# Minibinder design against the DNA repair protein RadC

Target, RadC from Bacillota (possibly a single domain): MSKNQRKRVDVVTVRLEKMELVKESSFLYESDGERRIVSTPRQAFDLVKDMFKGADREIMIAAYLNTKNEPLAISKISIGSLNSAVIHPREIFKAAILANSASFILYHNHPSGNVNPSKEDIEITKRIKKAGEIIGIDLVDHLVVYSEDNNYLSMRENQYI

Starting minibinder, 79 residues: SEFFSPEELQELEDMARGWEPLRAGVLDADALERLFELPSGEVPIIAFDPDGAAERIEERARSLVEAVRAARAERRRRR

Modelled complex:
Amino acid sequence: MSKNQRKRVDVVTVRLEKMELVKESSFLYESDGERRIVSTPRQAFDLVKDMFKGADREIMIAAYLNTKNEPLAISKISIGSLNSAVIHPREIFKAAILANSASFILYHNHPSGNVNPSKEDIEITKRIKKAGEIIGIDLVDHLVVYSEDNNYLSMRENQYI
Amino acid sequence: SEFFSPEELQELEDMARGWEPLRAGVLDADALERLFELPSGEVPIIAFDPDGAAERIEERARSLVEAVRAARAERRRRR
Repeated sequence: MSKNQRKRVDVVTVRLEKMELVKESSFLYESDGERRIVSTPRQAFDLVKDMFKGADREIMIAAYLNTKNEPLAISKISIGSLNSAVIHPREIFKAAILANSASFILYHNHPSGNVNPSKEDIEITKRIKKAGEIIGIDLVDHLVVYSEDNNYLSMRENQYI
Repeated sequence: SEFFSPEELQELEDMARGWEPLRAGVLDADALERLFELPSGEVPIIAFDPDGAAERIEERARSLVEAVRAARAERRRRR
């Protein structure tokens, strides 16, 4: 049984409409006491899998990493079906720039449990990867997840990107 | 690493300089306005890191707000 430690995690919202910064809350999360390195698809999945538990809709999450592949921040990018009209690269890179990230990983779930990406999933992923290459903040992978079965598909491992 | 092929690493290096406003982590005010879709942007972030990642995020967000205010003031002066 791993040794649990509680670490403080801050939720920060930048509300640009009012030109103000808001620190929304803080909470404690359980850690196994080890520094998290995200260098494999399984490590990437384990980082966020609990955030998808019980989701009855598609959600997209980004995890932002430093040069040592340690997570800096997680942002919920969208709720609802993924498509290019809803998901703009700006939404992903806002958080990446604020976190001063070197790279990031995308995740979304299919409530059906089928982790095969759709054509639209692949197309928006390639668009975001191209944007990251231009901006200098790299998309490392995109995982399609189904946390109830502890299952995922890595788009990079399957050569979609 | 296990996430990157050698070919992917080379492509990343070739393209690392692609956007001047974002190179070296510096954005001009017009690029910031477009990137964040001002004034309506909202960025909810769960910051990890006992080393002060949330404080660094707050500092960068404050710099963004200040840059936008300055850019808006400059545009009003040019009218």

The site combines exposed strand edges with a nonpolar helical surface. The binder's only strand forms backbone hydrogen bonds with target D10, V12 and V14 on one side and target L72 and I74 on the other. Binder helices 2 and 3 gather around target L16, M19, K94 and L98, while helix 1 reaches target I135.

All structures and outcomes here are computed, and none has been confirmed by experiment. Each variant is built on the current lead, the best design up to that point. Target residues are labelled as such, and all others belong to the binder.

## Helix 2, the strand and their surroundings

F3E/E8D/E37S is predicted to bind about as well as the starting design. E3 and D8 both reach target R127, through a backbone hydrogen bond and a salt bridge respectively, where the old residues have no steady contact. S37 gives up a salt bridge with target R90 but also escapes the like charge of target E91. These changes may offset one another, and the starting design stays.

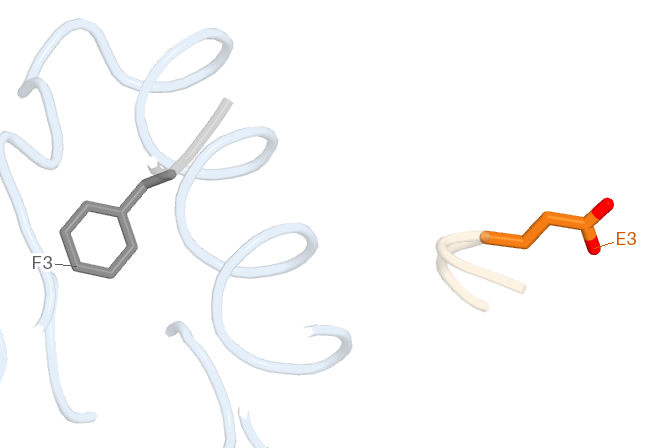
F3E with the old binder laid onto the new pose, old side chain gray and new orange; target residues, blue in close-ups, are too distant to be drawn. These views use one predicted model apiece and draw its polar contacts as dashes; the text counts only contacts that most of the models share.

F36Y/F48L/R62E appears inconsequential for predicted binding and is not kept. Y36 still lies against target L16 and K94, exchanging contact with target L98 for a hydrogen bond to the backbone of target K94. L48 retains the backbone bond to target L72 and the packing with target A73 and I74, suggesting that a smaller nonpolar residue can serve here. Position 62 has no steady contact in either form.

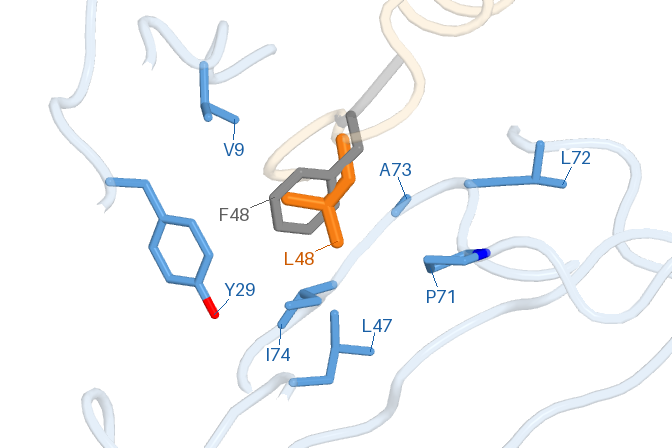
F48L among target V9, L47, L72, A73 and I74.

According to the prediction, R34Q/F36Q/I45N binds worse than the current lead, and it is dropped. The variant cannot be placed reliably, so only the old contacts offer clues. R34 merely grazes target R90, F36 covers target L16, K94 and L98, and I45 rests on target A95 and L98. A polar asparagine would plausibly suit that last, nonpolar spot poorly, although its effect is not isolated.

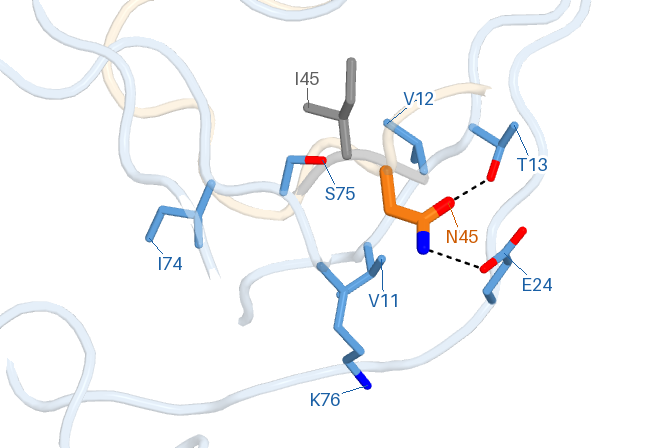
I45N with target V11, V12, T13, I74 and S75.

In silico, F36A/E37P/E58D should leave affinity about the same, so the lead stands. A36 and P37 lose the ring's packing and the salt bridge to target R90, while D58 stays against target L21. Elsewhere, F4 meets target I134 and M15 meets target F93. Either these contacts compensate or the old side chains at 36 and 37 contribute little.

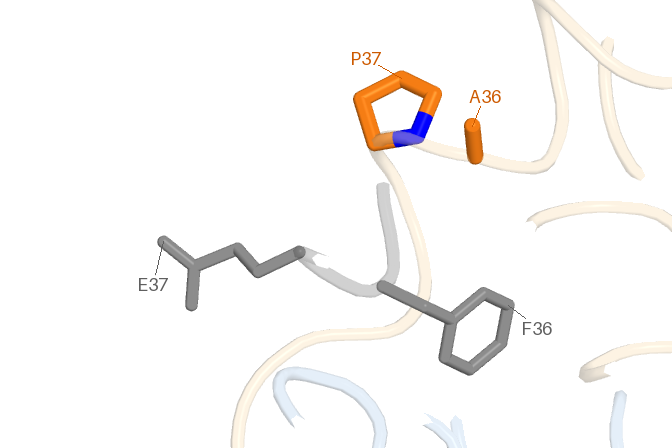
F36A and E37P, with the old binder laid onto the new pose and no target residue near enough to draw.

With E11Q/V43T/P44I/P50E, the binder's modelled hold on the target tightens, and this variant becomes the current lead. E50 makes a salt bridge with target K7 that proline cannot, and Q11 brushes target R90. T43 and I44 preserve the backbone bonds to target V14 and S75, though T43's packing narrows to target A95. Nearby, M15 gains target F93 and L38 gains target R90, which loses its salt bridge to E37. No single substitution can take the credit.

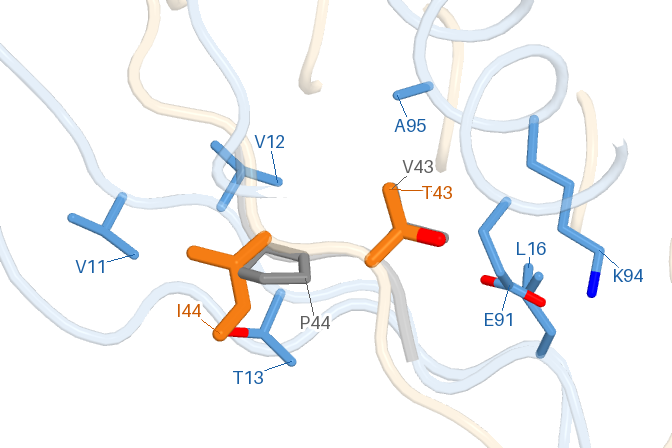
V43T and P44I beside target V11, V12, T13, K94 and A95.

Versus the current lead, E58V is expected to bind about equally well, and it is not retained. Valine keeps the contact with target L21 but cannot form glutamate's salt bridge with target K23. That pair may be worth little, as is common for charges exposed to water. F48 also loses its backbone bond to target L72 and gains contact with target R36.

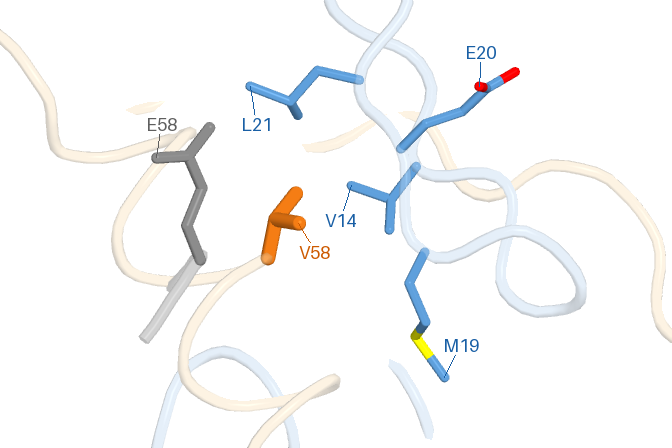
E58V near target M19, E20 and L21, with the old binder laid onto the new pose.

E42K/T43F/D49Y is predicted to bind far more loosely and is discarded. No dependable structure of the complex emerges. In the lead, E42 pairs with target R15, which lysine could repel, and T43 sits against target A95, where a phenyl ring may not fit without disturbing the strand pairing. D49 only skims target K7 and R8. Repulsion and crowding are plausible causes but cannot be separated.

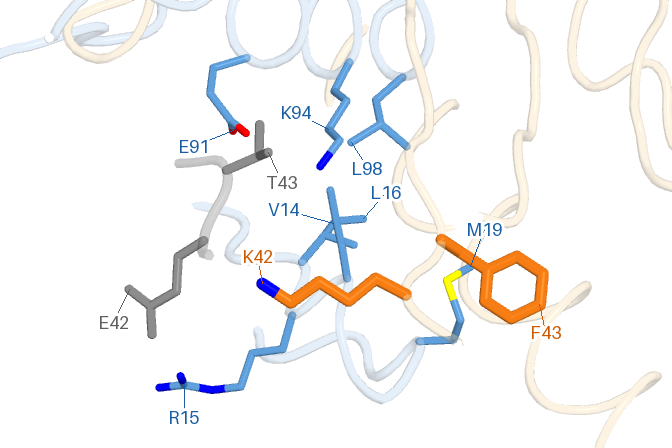
T43F and E42K laid onto the earlier design's pose, with target V14, R15, E91, K94 and L98.

## The N-terminal loop and the binder's helices

F4L/Q11E/F36L appears detrimental to predicted binding and is set aside. In the lead, F4 spans target R127, K130, A131 and I134, whereas L4 reaches only target K130. L36 holds target L16 but loses target M19, and F3 loses its contacts with target R127 and K130. E11 gains a salt bridge with target R90 and a hydrogen bond to target H88, which apparently do not make up for the combined losses.

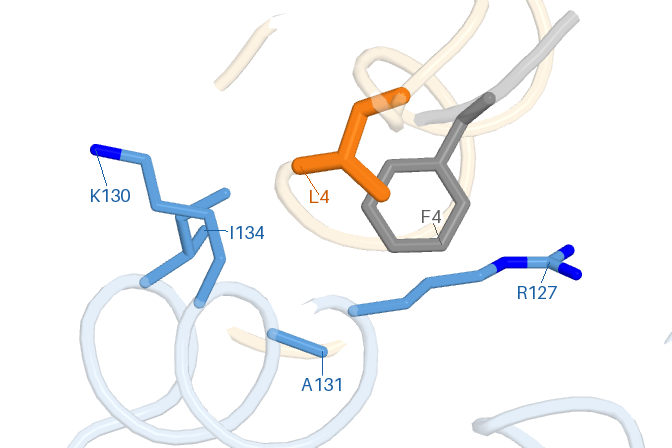
F4L with target R127, K130, A131 and I134.

According to the prediction, P39M binds far better than the current lead, which it replaces. Proline has only a glancing contact with target R90. Methionine extends from helix 2 to target L16, K94, I97 and L98, and the adjoining S40 and G41 gain backbone hydrogen bonds to target K94 and E17 respectively. The gain belongs to this one substitution, probably because a long, flexible side chain fills the largely nonpolar patch. Removing proline may also let the backbone settle.

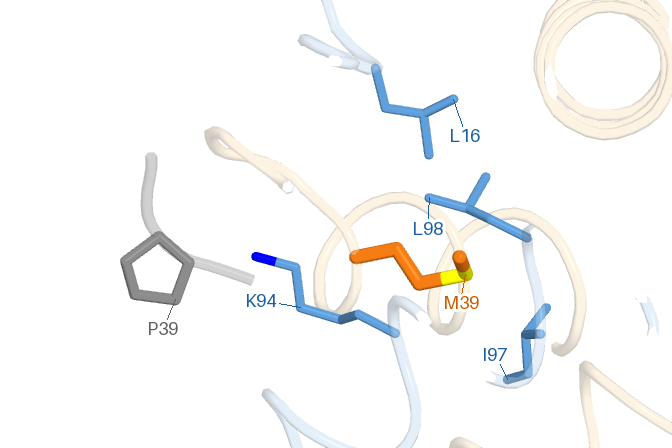
P39M with target L16, K94, I97 and L98, the old binder laid onto the new pose.

In silico, F4Q/W19I/E42D should make little difference to affinity, and it is not adopted. Q4 trades much of the ring's packing for hydrogen bonds with target S84 and R127, while F3 takes over target A131 and I134, perhaps compensating. I19 keeps target I97 but loses target N100 and I137. D42 preserves the salt bridge to target R15, though near the like charge of target E17.

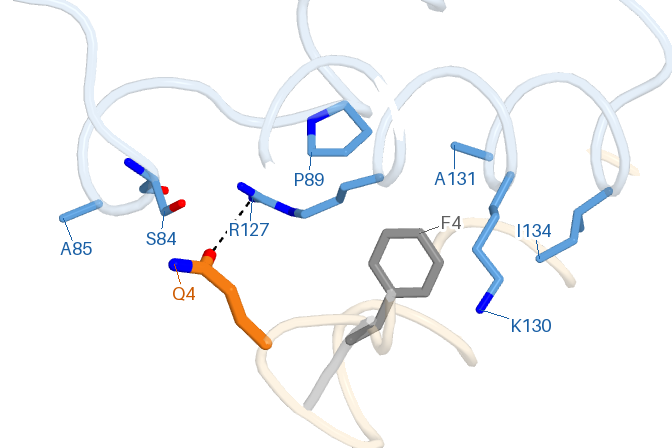
F4Q among target S84, R127, A131 and I134.

With D51K/R60Q/R79Q, the computed grip on the target tightens, giving a new lead. Q60 remains against target L98 and hydrogen bonds to the backbone of target I97, where arginine bonds to target N100. Neither K51 nor Q79 has a steady partner, and I44 loses its backbone bond to target S75. The contacts do not clearly explain the gain.

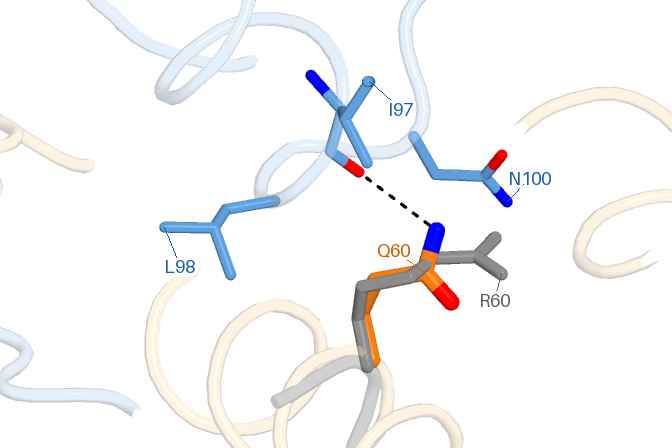
R60Q beside target I97, L98 and N100.

Compared with the current lead, A16E is expected to bind about as well and is left out. The longer side chain adds target I135 to alanine's contact with target I134. Any benefit from that reach may be cancelled by placing a charge beside nonpolar residues.

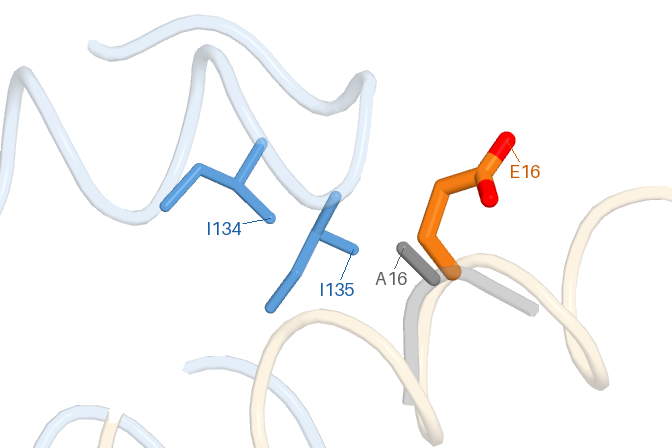
A16E next to target I134 and I135.

F3L/E13Q/W19N/D49E is predicted to be a much looser binder and is rejected. L3 shifts from target K126 and K130 toward target P89 and I128, F4 loses target R127 and K130, and E8 loses its salt bridge to target R127. N19 hydrogen bonds to target N100 but gives up tryptophan's packing, including that with target I97. New bonds from Q13 and E49 to the backbones of target I134 and R8 do not rescue the variant. The rearranged N-terminal loop and the polar residue at 19 are both plausible causes.

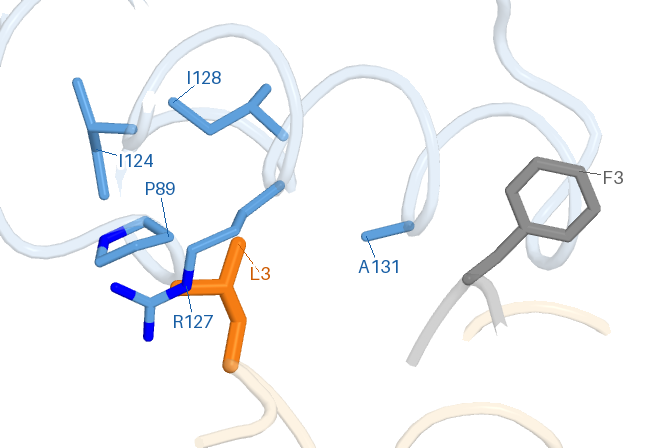
F3L with target P89, R127 and I128, the old binder laid onto the new pose.

E8D/L22A/L35E appears strongly detrimental to modelled binding, so the lead is unchanged. D8 loses the salt bridge with target R127, although aspartate forms it in the earlier F3E/E8D/E37S variant. L22 and L35 hardly reach target I97, and their replacements have no steady contact. Such small interface changes explain the large drop poorly. The leucines may instead support the binder's own fold.

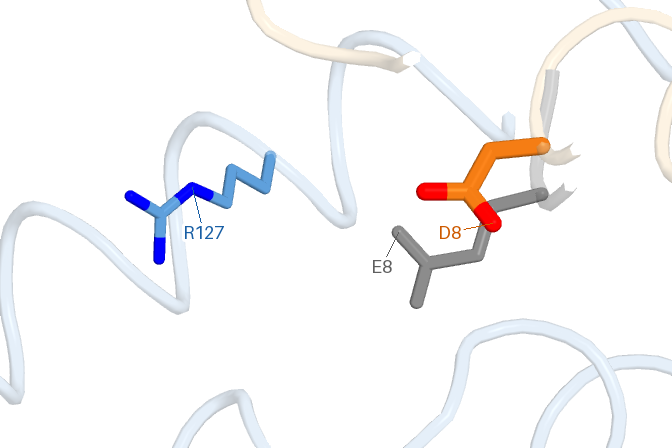
E8D and target R127.

According to the prediction, F36H binds much like the current lead, and it is not carried forward. Histidine stays against target L16 and adds a hydrogen bond to its backbone, while losing contact with target E17. Together with the tyrosine and alanine variants, this suggests a permissive position.

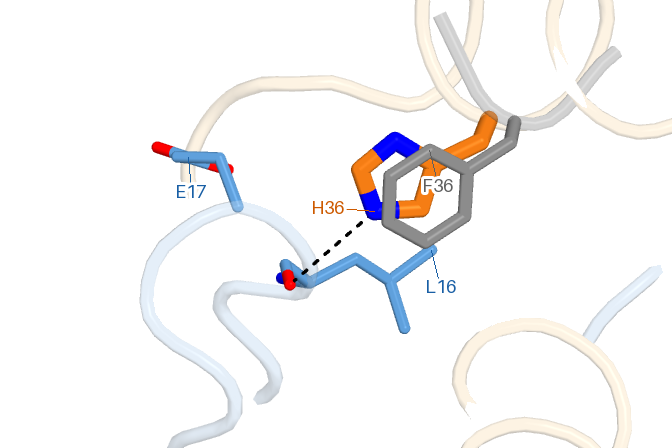
F36H beside target L16 and E17.

In silico, F3Y/P21A/D49E should raise affinity, and it becomes the current lead. Y3 preserves phenylalanine's contacts with target K126, R127 and K130, whose long side chains offer a ring some nonpolar surface. E49 adds a backbone bond with target R8, possibly extending the strand pairing, while E50 loses its salt bridge to target K7. Position 21 stays off the interface. D49E also occurs in a much poorer variant, so it does not guarantee a gain.

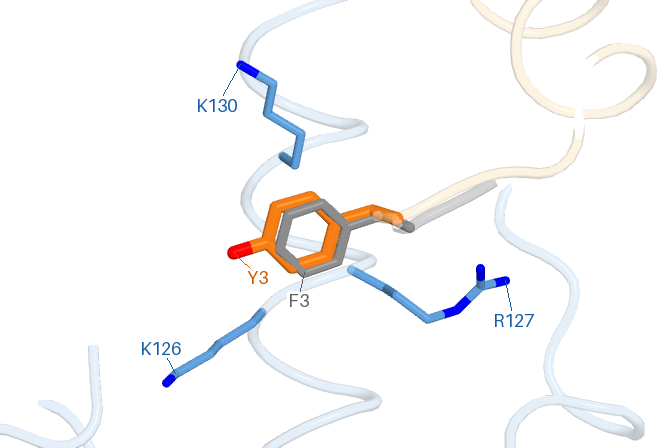
F3Y with target K126, R127 and K130.

## The strand and helix 3

With A16M/I44V/A47L/K51M, the predicted hold on the target loosens, and the lead stays. M16 adds target I135, L47 adds target V12, and position 44 remains in light contact. However, the binder's M51 lacks the bond that K51 now makes to the backbone of target R35. I45 and I46 lose packing with target A95 and V9 respectively, and F48 loses its bond to target L72. Extra bulk at 47 may be displacing the strand.

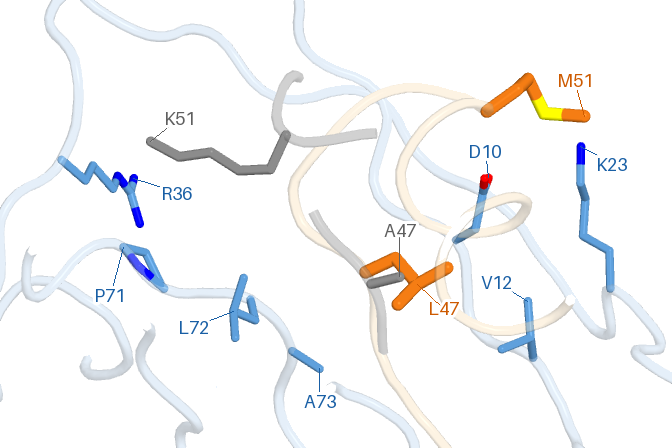
A47L and K51M with target D10, V12, R36, P71 and L72.

Versus the current lead, E42D/I57Y/A61R is computed to bind worse and is not kept. D42 still pairs with target R15, as in the earlier neutral variant. Y57 reaches beyond target L98 to target L72, A73 and A99, and R61 replaces alanine's faint contacts with bonds to the backbones of target L16 and K18. Meanwhile, F48 and E49 lose their backbone bonds to target L72 and R8. The larger helix 3 residues may win their contacts at the expense of the overall fit.

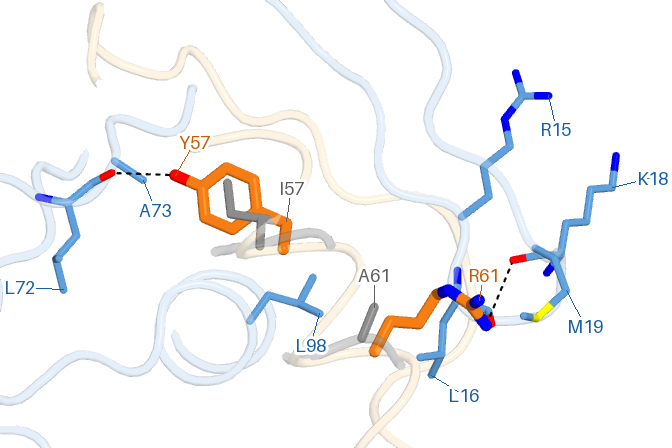
I57Y and A61R among target L16, K18, M19, L72, A73 and L98.

## The whole interface

The best design is the lead produced by F3Y/P21A/D49E, which also carries E11Q/V43T/P44I/P50E, P39M and D51K/R60Q/R79Q. It is predicted to bind far better than the start, and its interface is modelled with confidence.

Final sequence: SEYFSPEELQQLEDMARGWEALRAGVLDADALERLFELMSGETIIIAFEEKGAAERIEEQARSLVEAVRAARAERRRRQ

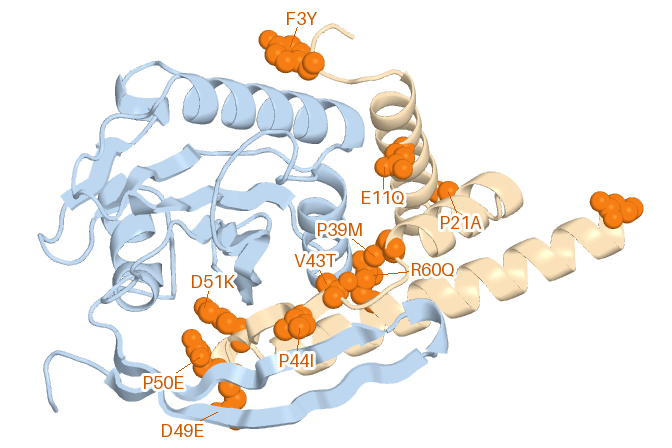
The final complex, with the target pale blue, the binder pale orange and side chains that differ from the start as orange spheres.

The predictions favor a strand paired with the target along both edges, with compact T43 and nonpolar I45 facing target A95 and L98, a small residue at 47, and nonpolar I46 and F48 against target V9 and I74. Their clearest preference is for methionine at 39, lying over target K94, I97 and L98. On the target's helical surface, the favored design places aromatic residues at 3 and 4 along target R127 and K130, L12 and M15 against target I135, and a large nonpolar residue at 19 on target I97. Acidic residues at 8, 42 and 50 meet target R127, R15 and R35 respectively, while positions 36 and 58 accept several side chains.

The predictions disfavor variants that add bulk at 43, 47, 57 or 61, put asparagine at 19 or 45, reverse the charge at 42, swap the rings at 3 or 4 for leucine, or remove the leucines at 22 and 35. Each of these cautions is inferred from substitutions made in groups. Extra hydrogen bonds and salt bridges do not reliably improve predicted binding, particularly when existing packing or strand pairing is lost along the way.